Reshaping a nanobody against a phage head-to-tail stopper

The surface our nanobody starts out covering is a patch of strands and loops, together with an acidic tail that ends in a tyrosine. It belongs to the head-to-tail stopper of an unclassified Caudoviricetes phage. Every structure and every shift in binding here is computed, and none has been confirmed by measurement.

The target: MKVSDVPVPAHRLMLGDVGRTVISETYRDKNKTTKPTTWRKRDGTVGRKRLYTIDSIYVHSNGNILINSGIYLRRDTDVFFVLEMDDGDDADY

The starting nanobody: EVQLVESGGGLVQTGDSLRLSCAASGSTSNINDMAWFRQAPGKQRELVARVIGRTLKKYADFAKVRFTISRDTAKQTVYLQMSSLRPEDTAVYYCAVKSDGTPYWGQGTQVTVSS

Predicted complex (target, then binder):
Amino acid sequence: MKVSDVPVPAHRLMLGDVGRTVISETYRDKNKTTKPTTWRKRDGTVGRKRLYTIDSIYVHSNGNILINSGIYLRRDTDVFFVLEMDDGDDADY
Amino acid sequence: EVQLVESGGGLVQTGDSLRLSCAASGSTSNINDMAWFRQAPGKQRELVARVIGRTLKKYADFAKVRFTISRDTAKQTVYLQMSSLRPEDTAVYYCAVKSDGTPYWGQGTQVTVSS
């Protein structure tokens, strides 16, 4: 997966981002709707993240984010947008 | 558990179009990743097209111009629009999805393109 270099904090997600595929850490995935993935951050560390597509966004009054009625993000969680699939990403079918 | 049913295959002539459909049923709430594969006799199964979400798509080189993958999330259905069909497109076409990281496969639909 090729992802955006600059993440967006979860509380700055926009309605226009619905339908986009993203990678982020998740606080909770109630319905187990996220796909685990590993990727290298810009600073060289390895993140353990979940891949999912945004279908709905609910913003709690404290700024925490509920995505797809079951994916919980903290307000300042970094969200990376997936730009394209790499060759070989389908090898695990 | 996820069940997949492909439809839309058949016998067509060179230059024809076909639209394959794959309906997912069962525990479909976790499906975000859908694909079409094909397997010709004596060959390895190969990716045709894959969609994650609504818009993140990948095509095999042979499919980039002539085939289009799409999905209807409300119906949990994935489509493959095939145009300008050639005899070398003759294969069994398989629908596949991932639910919570686990792949599920349809039984396949035969596409036969005569010269």

Numbering runs sequentially along each chain, with no antibody scheme. We compare each mutant with the parent sequence, meaning the best design so far. All changes are in the binder, and I flag target residues as the target's.

1. The predicted outcome of N32A, I52V and L56Y for engagement of the target is a loss. In the parent, CDR1's N32 hydrogen-bonds to target T53, while in CDR2, I52 rests on target M85 and L56 on target T21, V82, E84 and M85. The mutant has no reliable pose. Alanine cannot keep that side-chain bond, and tyrosine may crowd the leucine's site.

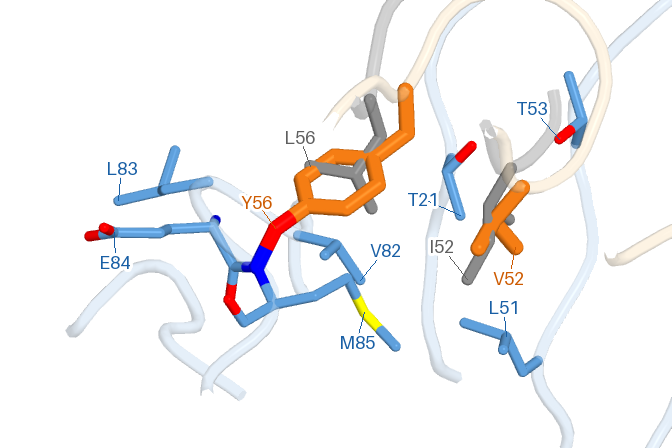
L56Y and I52V near target T21, V82 and M85, with old side chains gray, new ones orange and target residues blue. Each close-up shows one of several predicted models, with close polar atoms joined by dashes; some don't hold up in repeat predictions, and the text doesn't count them.

2. With N30H and D33R in CDR1, the modelled grip loosens. N30 only grazes the target, but D33 hydrogen-bonds to target Y93 and packs against it. No dependable pose emerges, though a long, positive arginine seems a poor substitute for that small acid.

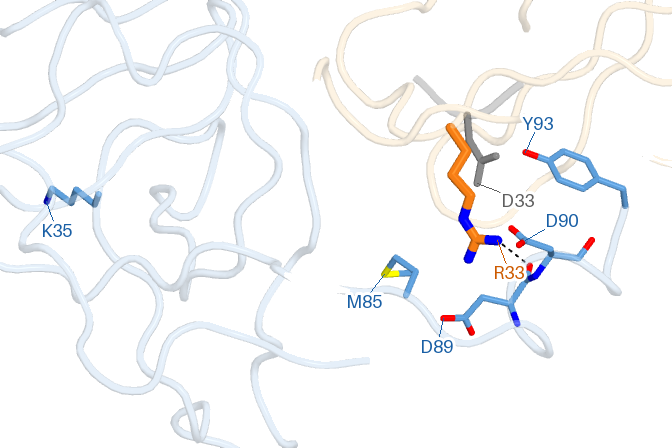
D33R with target K35, D90 and Y93.

3. Next, N32S and R54F, and the predicted direction for binding is downward. Serine may be too short to reach target T53. Phenylalanine cannot copy the hydrogen bond from CDR2's R54 to the backbone of target V18. Without a settled pose, both remain guesses.

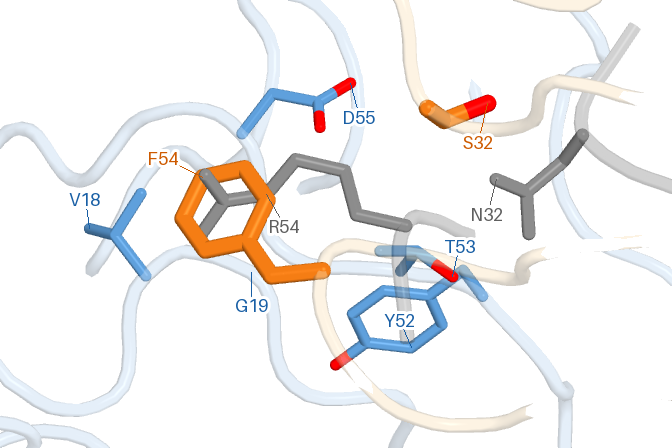
R54F and N32S with target V18, G19 and T53.

4. Put simply, D33N, K98R and D100N are expected to make the binder stick less tightly. In the parent's CDR3, K98 forms a salt bridge with target D92 and lies against target Y93, while D100 hardly makes contact. The mutant's placement is uncertain. These swaps look mild, but two alter the neighbours of that tyrosine, where charge and shape may both matter.

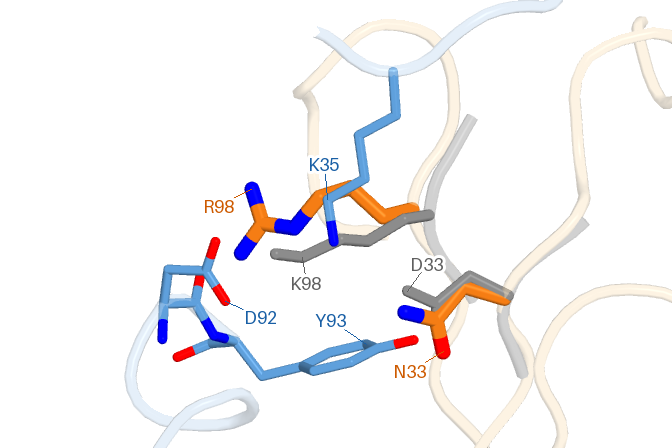
K98R and D33N laid onto the parent's pose, with target K35, D92 and Y93.

5. The complex carrying S29Y, N32H and R54N is predicted to bind more tightly, and this becomes the parent sequence. H32 packs on target T53 and hydrogen-bonds to target D55, a plausible gain from a larger polar ring. Position 29 in CDR1 has no lasting contact before or after. N54 gives up the arginine's contacts, and L56 leaves target E84 and M85, so the contacts explain the gain only partly.

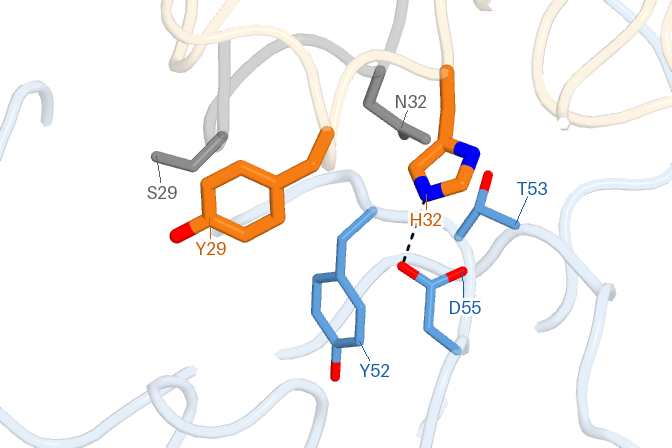
N32H and S29Y with target Y52, T53 and D55.

6. For N30H, L56F and CDR3's P103K, the computed outcome is a large loss. The parent's L56 sits on target T21, V82 and L83, P103 sits on target Y93, and N30 is marginal. No convincing pose remains. As with tyrosine, a ring at 56 may be too bulky for this greasy patch.

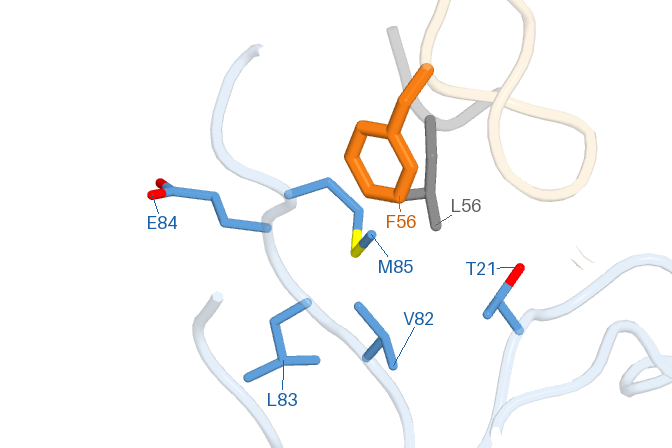
L56F with target T21, V82 and L83.

7. Given N30R and K58I, the predicted grip slackens. CDR2's K58 lies along target M85, hydrogen-bonds to the backbone of target D86 and pairs with target D90. The mutant's pose is unresolved, but isoleucine offers neither charge nor a side-chain donor to this acidic stretch.

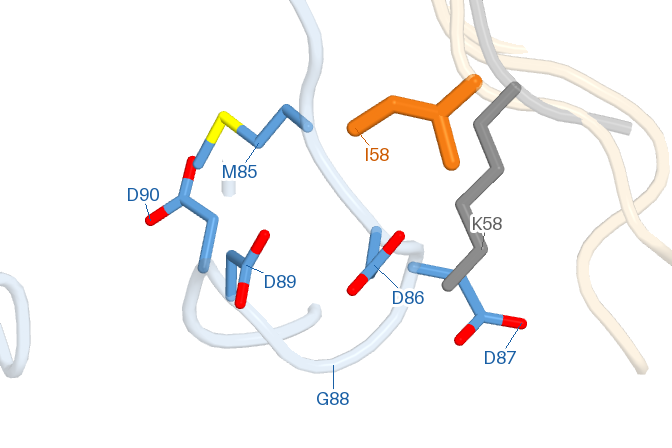
K58I with target M85, D86 and D90.

8. Now A96D and K98H, both in CDR3: predicted binding heads sharply downward. A96 tucks against target Y93, and K98 bridges to target D92. We get no trustworthy pose. Aspartate probably puts charge into a snug nonpolar contact, and the shorter, mostly neutral histidine would struggle to keep the bridge.

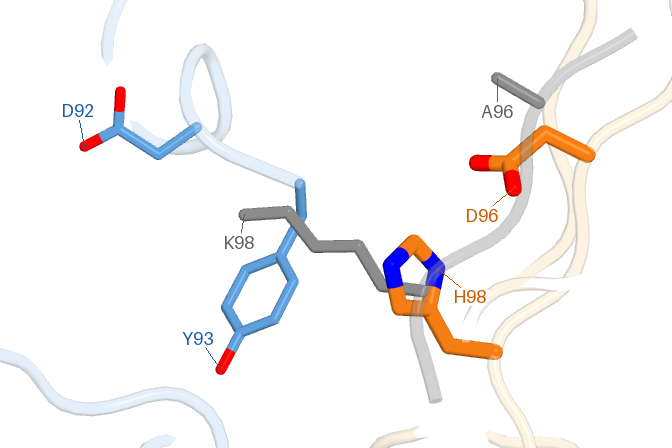
K98H and A96D with target D92 and Y93.

9. In plain terms, D33N, K57G and V97P should, by prediction, make the binder stick far less tightly. K57 in CDR2 just brushes target M85, and V97 in CDR3 brushes target Y93. The model cannot place the mutant with confidence. Glycine and proline may disturb the backbone, while D33N again removes the acid beside the tyrosine.

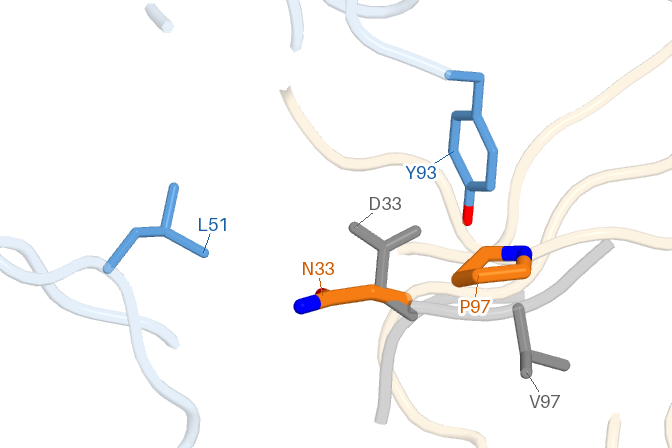
D33N and V97P laid onto the parent's pose, with target L51 and Y93.

10. With R50E, L56I and K57Q in CDR2, the modelled complex binds much less tightly than the parent. Binder R50 packs on target M85 and Y93 and hydrogen-bonds to the backbone of target D89. No firm pose is found. Glutamate would likely be repelled by the acidic tail, and isoleucine reshapes the nonpolar contact at 56.

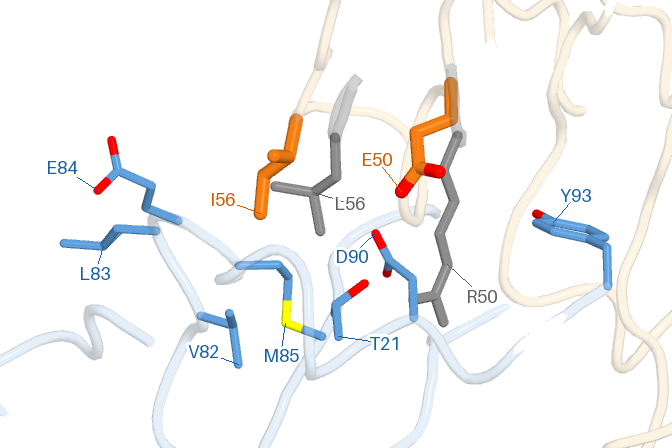
R50E and L56I with target V82, M85, D90 and Y93.

11. The expected result of R50F, V97M and K98W is a heavy loss. Aromatic rings replace two positive residues facing the tail, and neither can reproduce the bond to target D89 or the bridge to target D92. The pose is undetermined, but extra nonpolar bulk seems poor compensation.

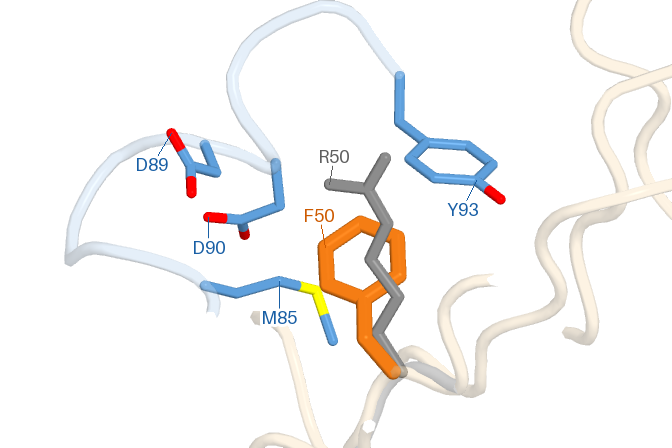
R50F laid onto the parent's pose, with target M85, D89 and Y93.

12. Under H32S, I52N and L56K, the computed grip loosens greatly. H32, which contacts target T53 and D55, shrinks, and no clear pose survives. I52 and L56 cover target T21, V82, L83 and M85 between them, so polar replacements probably leave that largely nonpolar surface poorly matched.

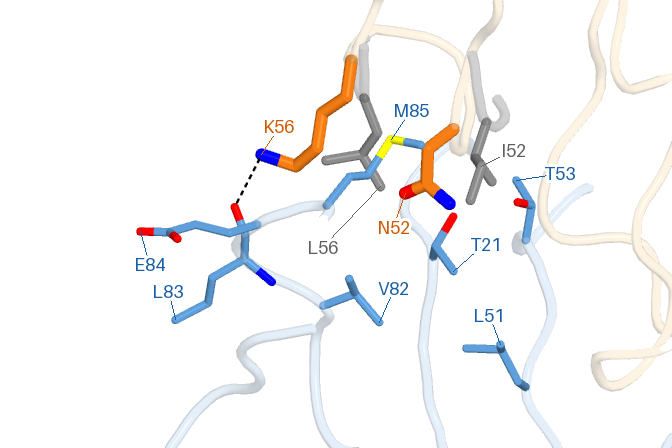
I52N and L56K with target T21, V82, L83 and M85.

13. For D33E, I52M and P103R, the predicted direction is upward, and we adopt this parent sequence. E33 keeps a hydrogen bond to target Y93, though the backbone bond goes. M52 trades target T21 for target M1 and keeps M85. R103 still touches target Y93 and adds a bond to the backbone of target D92. The pose also shifts: Y29 reaches target N68 and I71, and N30 bonds to target R50, while H32 leaves target T53 and D55. Longer side chains may suit this arrangement, but no one change can take the credit.

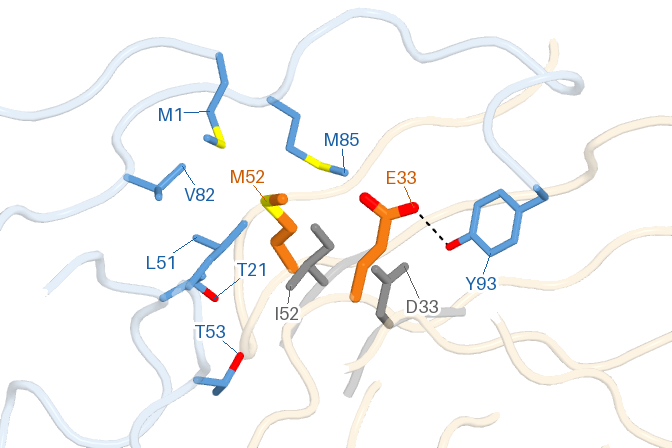
I52M and D33E with target M1, M85 and Y93.

14. Simply put, Y29L, R50N and R103Y are predicted to make the binder stick much less well. Y29 now lies across target N68, G70 and I71, binder R50 bonds to the backbone of target D86, and R103 to that of target D92. The mutant lacks a credible pose, perhaps because it sheds both a broad ring and two positive charges near the tail.

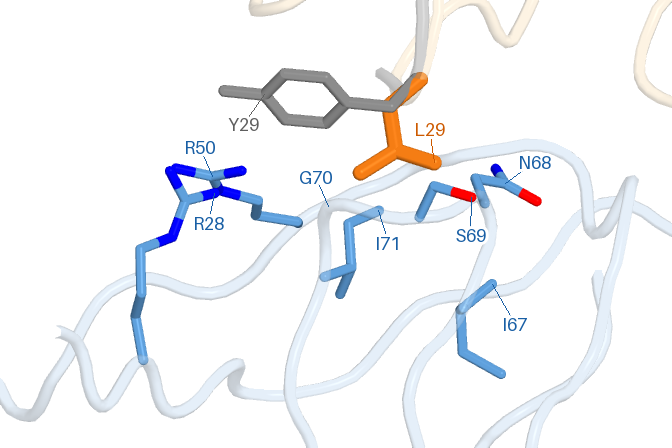
Y29L laid onto the parent's pose, with target N68, G70 and I71.

15. The complex with Y29L, N30H and L56V is computed to be far weaker than the parent's, and its geometry is uncertain. Leucine may cover less of the target than Y29 does, histidine may disrupt the bond from N30 to target R50, and valine may fall short of target V82, L83 and M85.

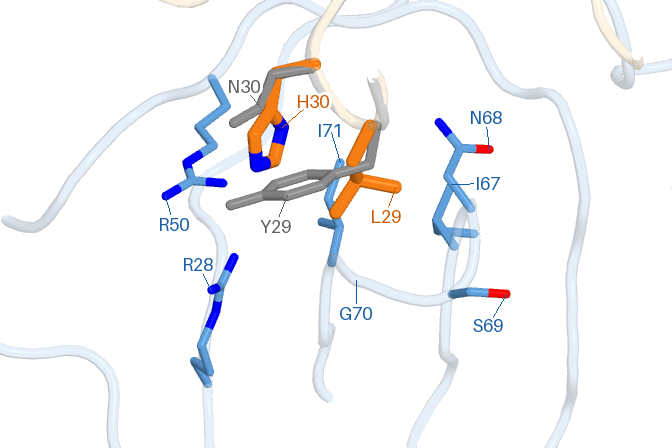
Y29L and N30H laid onto the parent's pose, with target R50, N68 and I71.

16. The predicted outcome of H32D, N54R and R103P is essentially no change, so the parent stays. D32 packs on target L51 and Y52 just as histidine does. R54 keeps the backbone pairing with target G19 and adds a bond to the backbone of target V18. Proline keeps target Y93 but drops D92, and framework R71 and T73 lose target D55. Gains and losses may cancel.

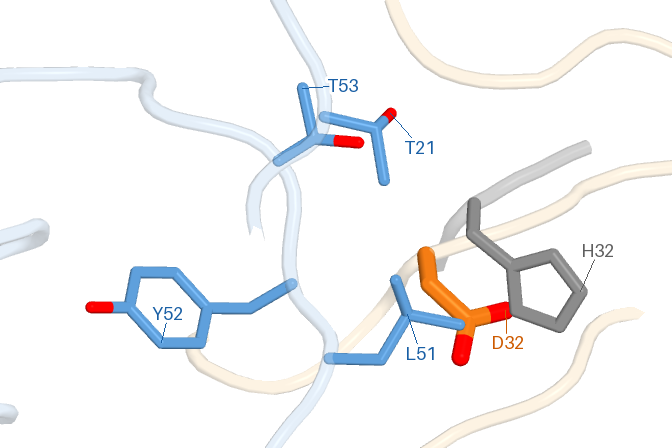
H32D with target L51, Y52 and T53.

17. With N54Y, K57I and D100S, the modelled grip weakens markedly. Y54 retains target G19 and adds target V18, T53 and D55, while 57 and 100 stay peripheral. K98 gains a bridge to target D92. However, I31 loses its backbone pairing with target T53, R71 leaves the same residue, and N30 loses target R50. The ring may win its own contacts by displacing others.

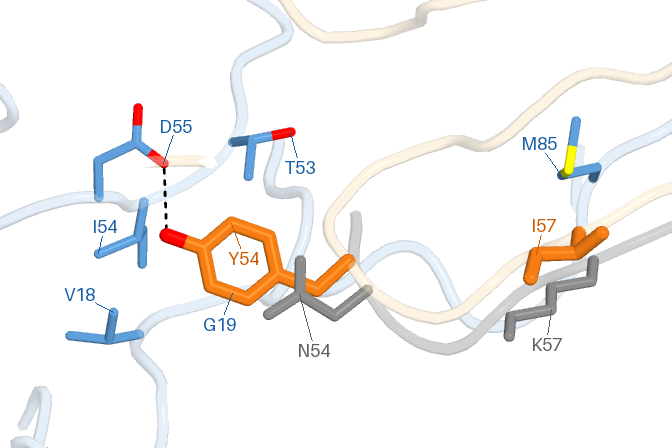
N54Y and K57I with target V18, G19, T53, D55 and M85.

18. For T55R in CDR2 and G101D in CDR3, predicted binding moves upward, and we keep both. Neither position has a stable contact in the parent. R55 now hydrogen-bonds to the backbone of target G16 and V18 and packs on target R20, despite their like charges. D101 rests against target K35, a plausible charge match. M52 moves from target M1 onto L51 and V82, and R71 gains a bond to target T53. Either change, or both, could be responsible.

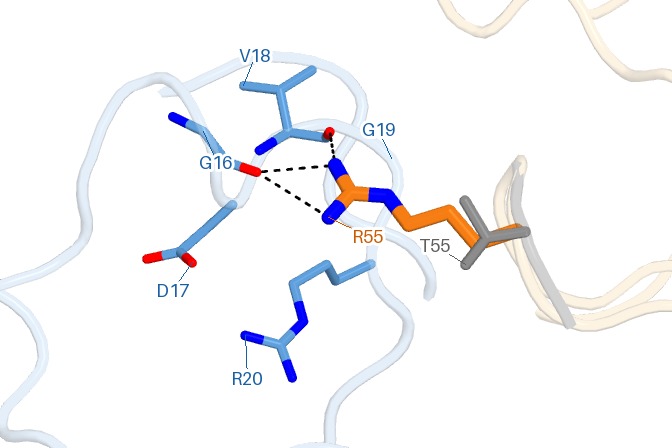
T55R with target G16, V18 and R20.

That mutant is the best design overall. It carries S29Y, N32H, D33E, I52M, R54N, T55R, G101D and P103R, and is predicted to bind far better than the start, with a confidently modelled interface.

The final nanobody: EVQLVESGGGLVQTGDSLRLSCAASGSTYNIHEMAWFRQAPGKQRELVARVMGNRLKKYADFAKVRFTISRDTAKQTVYLQMSSLRPEDTAVYYCAVKSDDTRYWGQGTQVTVSS

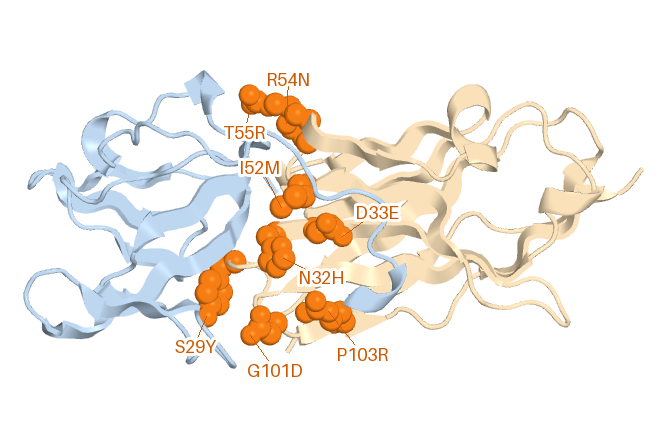
The final complex, with the target pale blue, the binder pale orange and side chains that differ from the start as orange spheres.

So what does this target want? Since the changes came in groups, each preference is an inference. Around target Y93, the predictions favor an acid at binder 33, small alanines at 35 and 96, and the framework rings F37 and W105. Along the acidic tail they favor positive R50, K58 and K98. Arginine also fits at 103, although proline appears there in an equally good mutant.

Over target V82, L83 and M85, the models favor methionine at 52 and leucine at 56; every mutant replacing that leucine fares worse. Near target G16 to R20, they favor asparagine or arginine at 54 and arginine at 55. Elsewhere, they favor Y29 against target N68 to I71, asparagine kept at 30, histidine or aspartate at 32, and D101 beside target K35. Target T53 and D55 are held by the backbone of I31 and by framework R71, T73 and Q76.

The predictions argue against rings at 54 or 56, very small residues at 32, polar residues on the nonpolar patch, and removing the positive charges at 50, 58 and 98. Above all, they favor protecting the backbone pairing with target T53 over collecting new contacts nearby.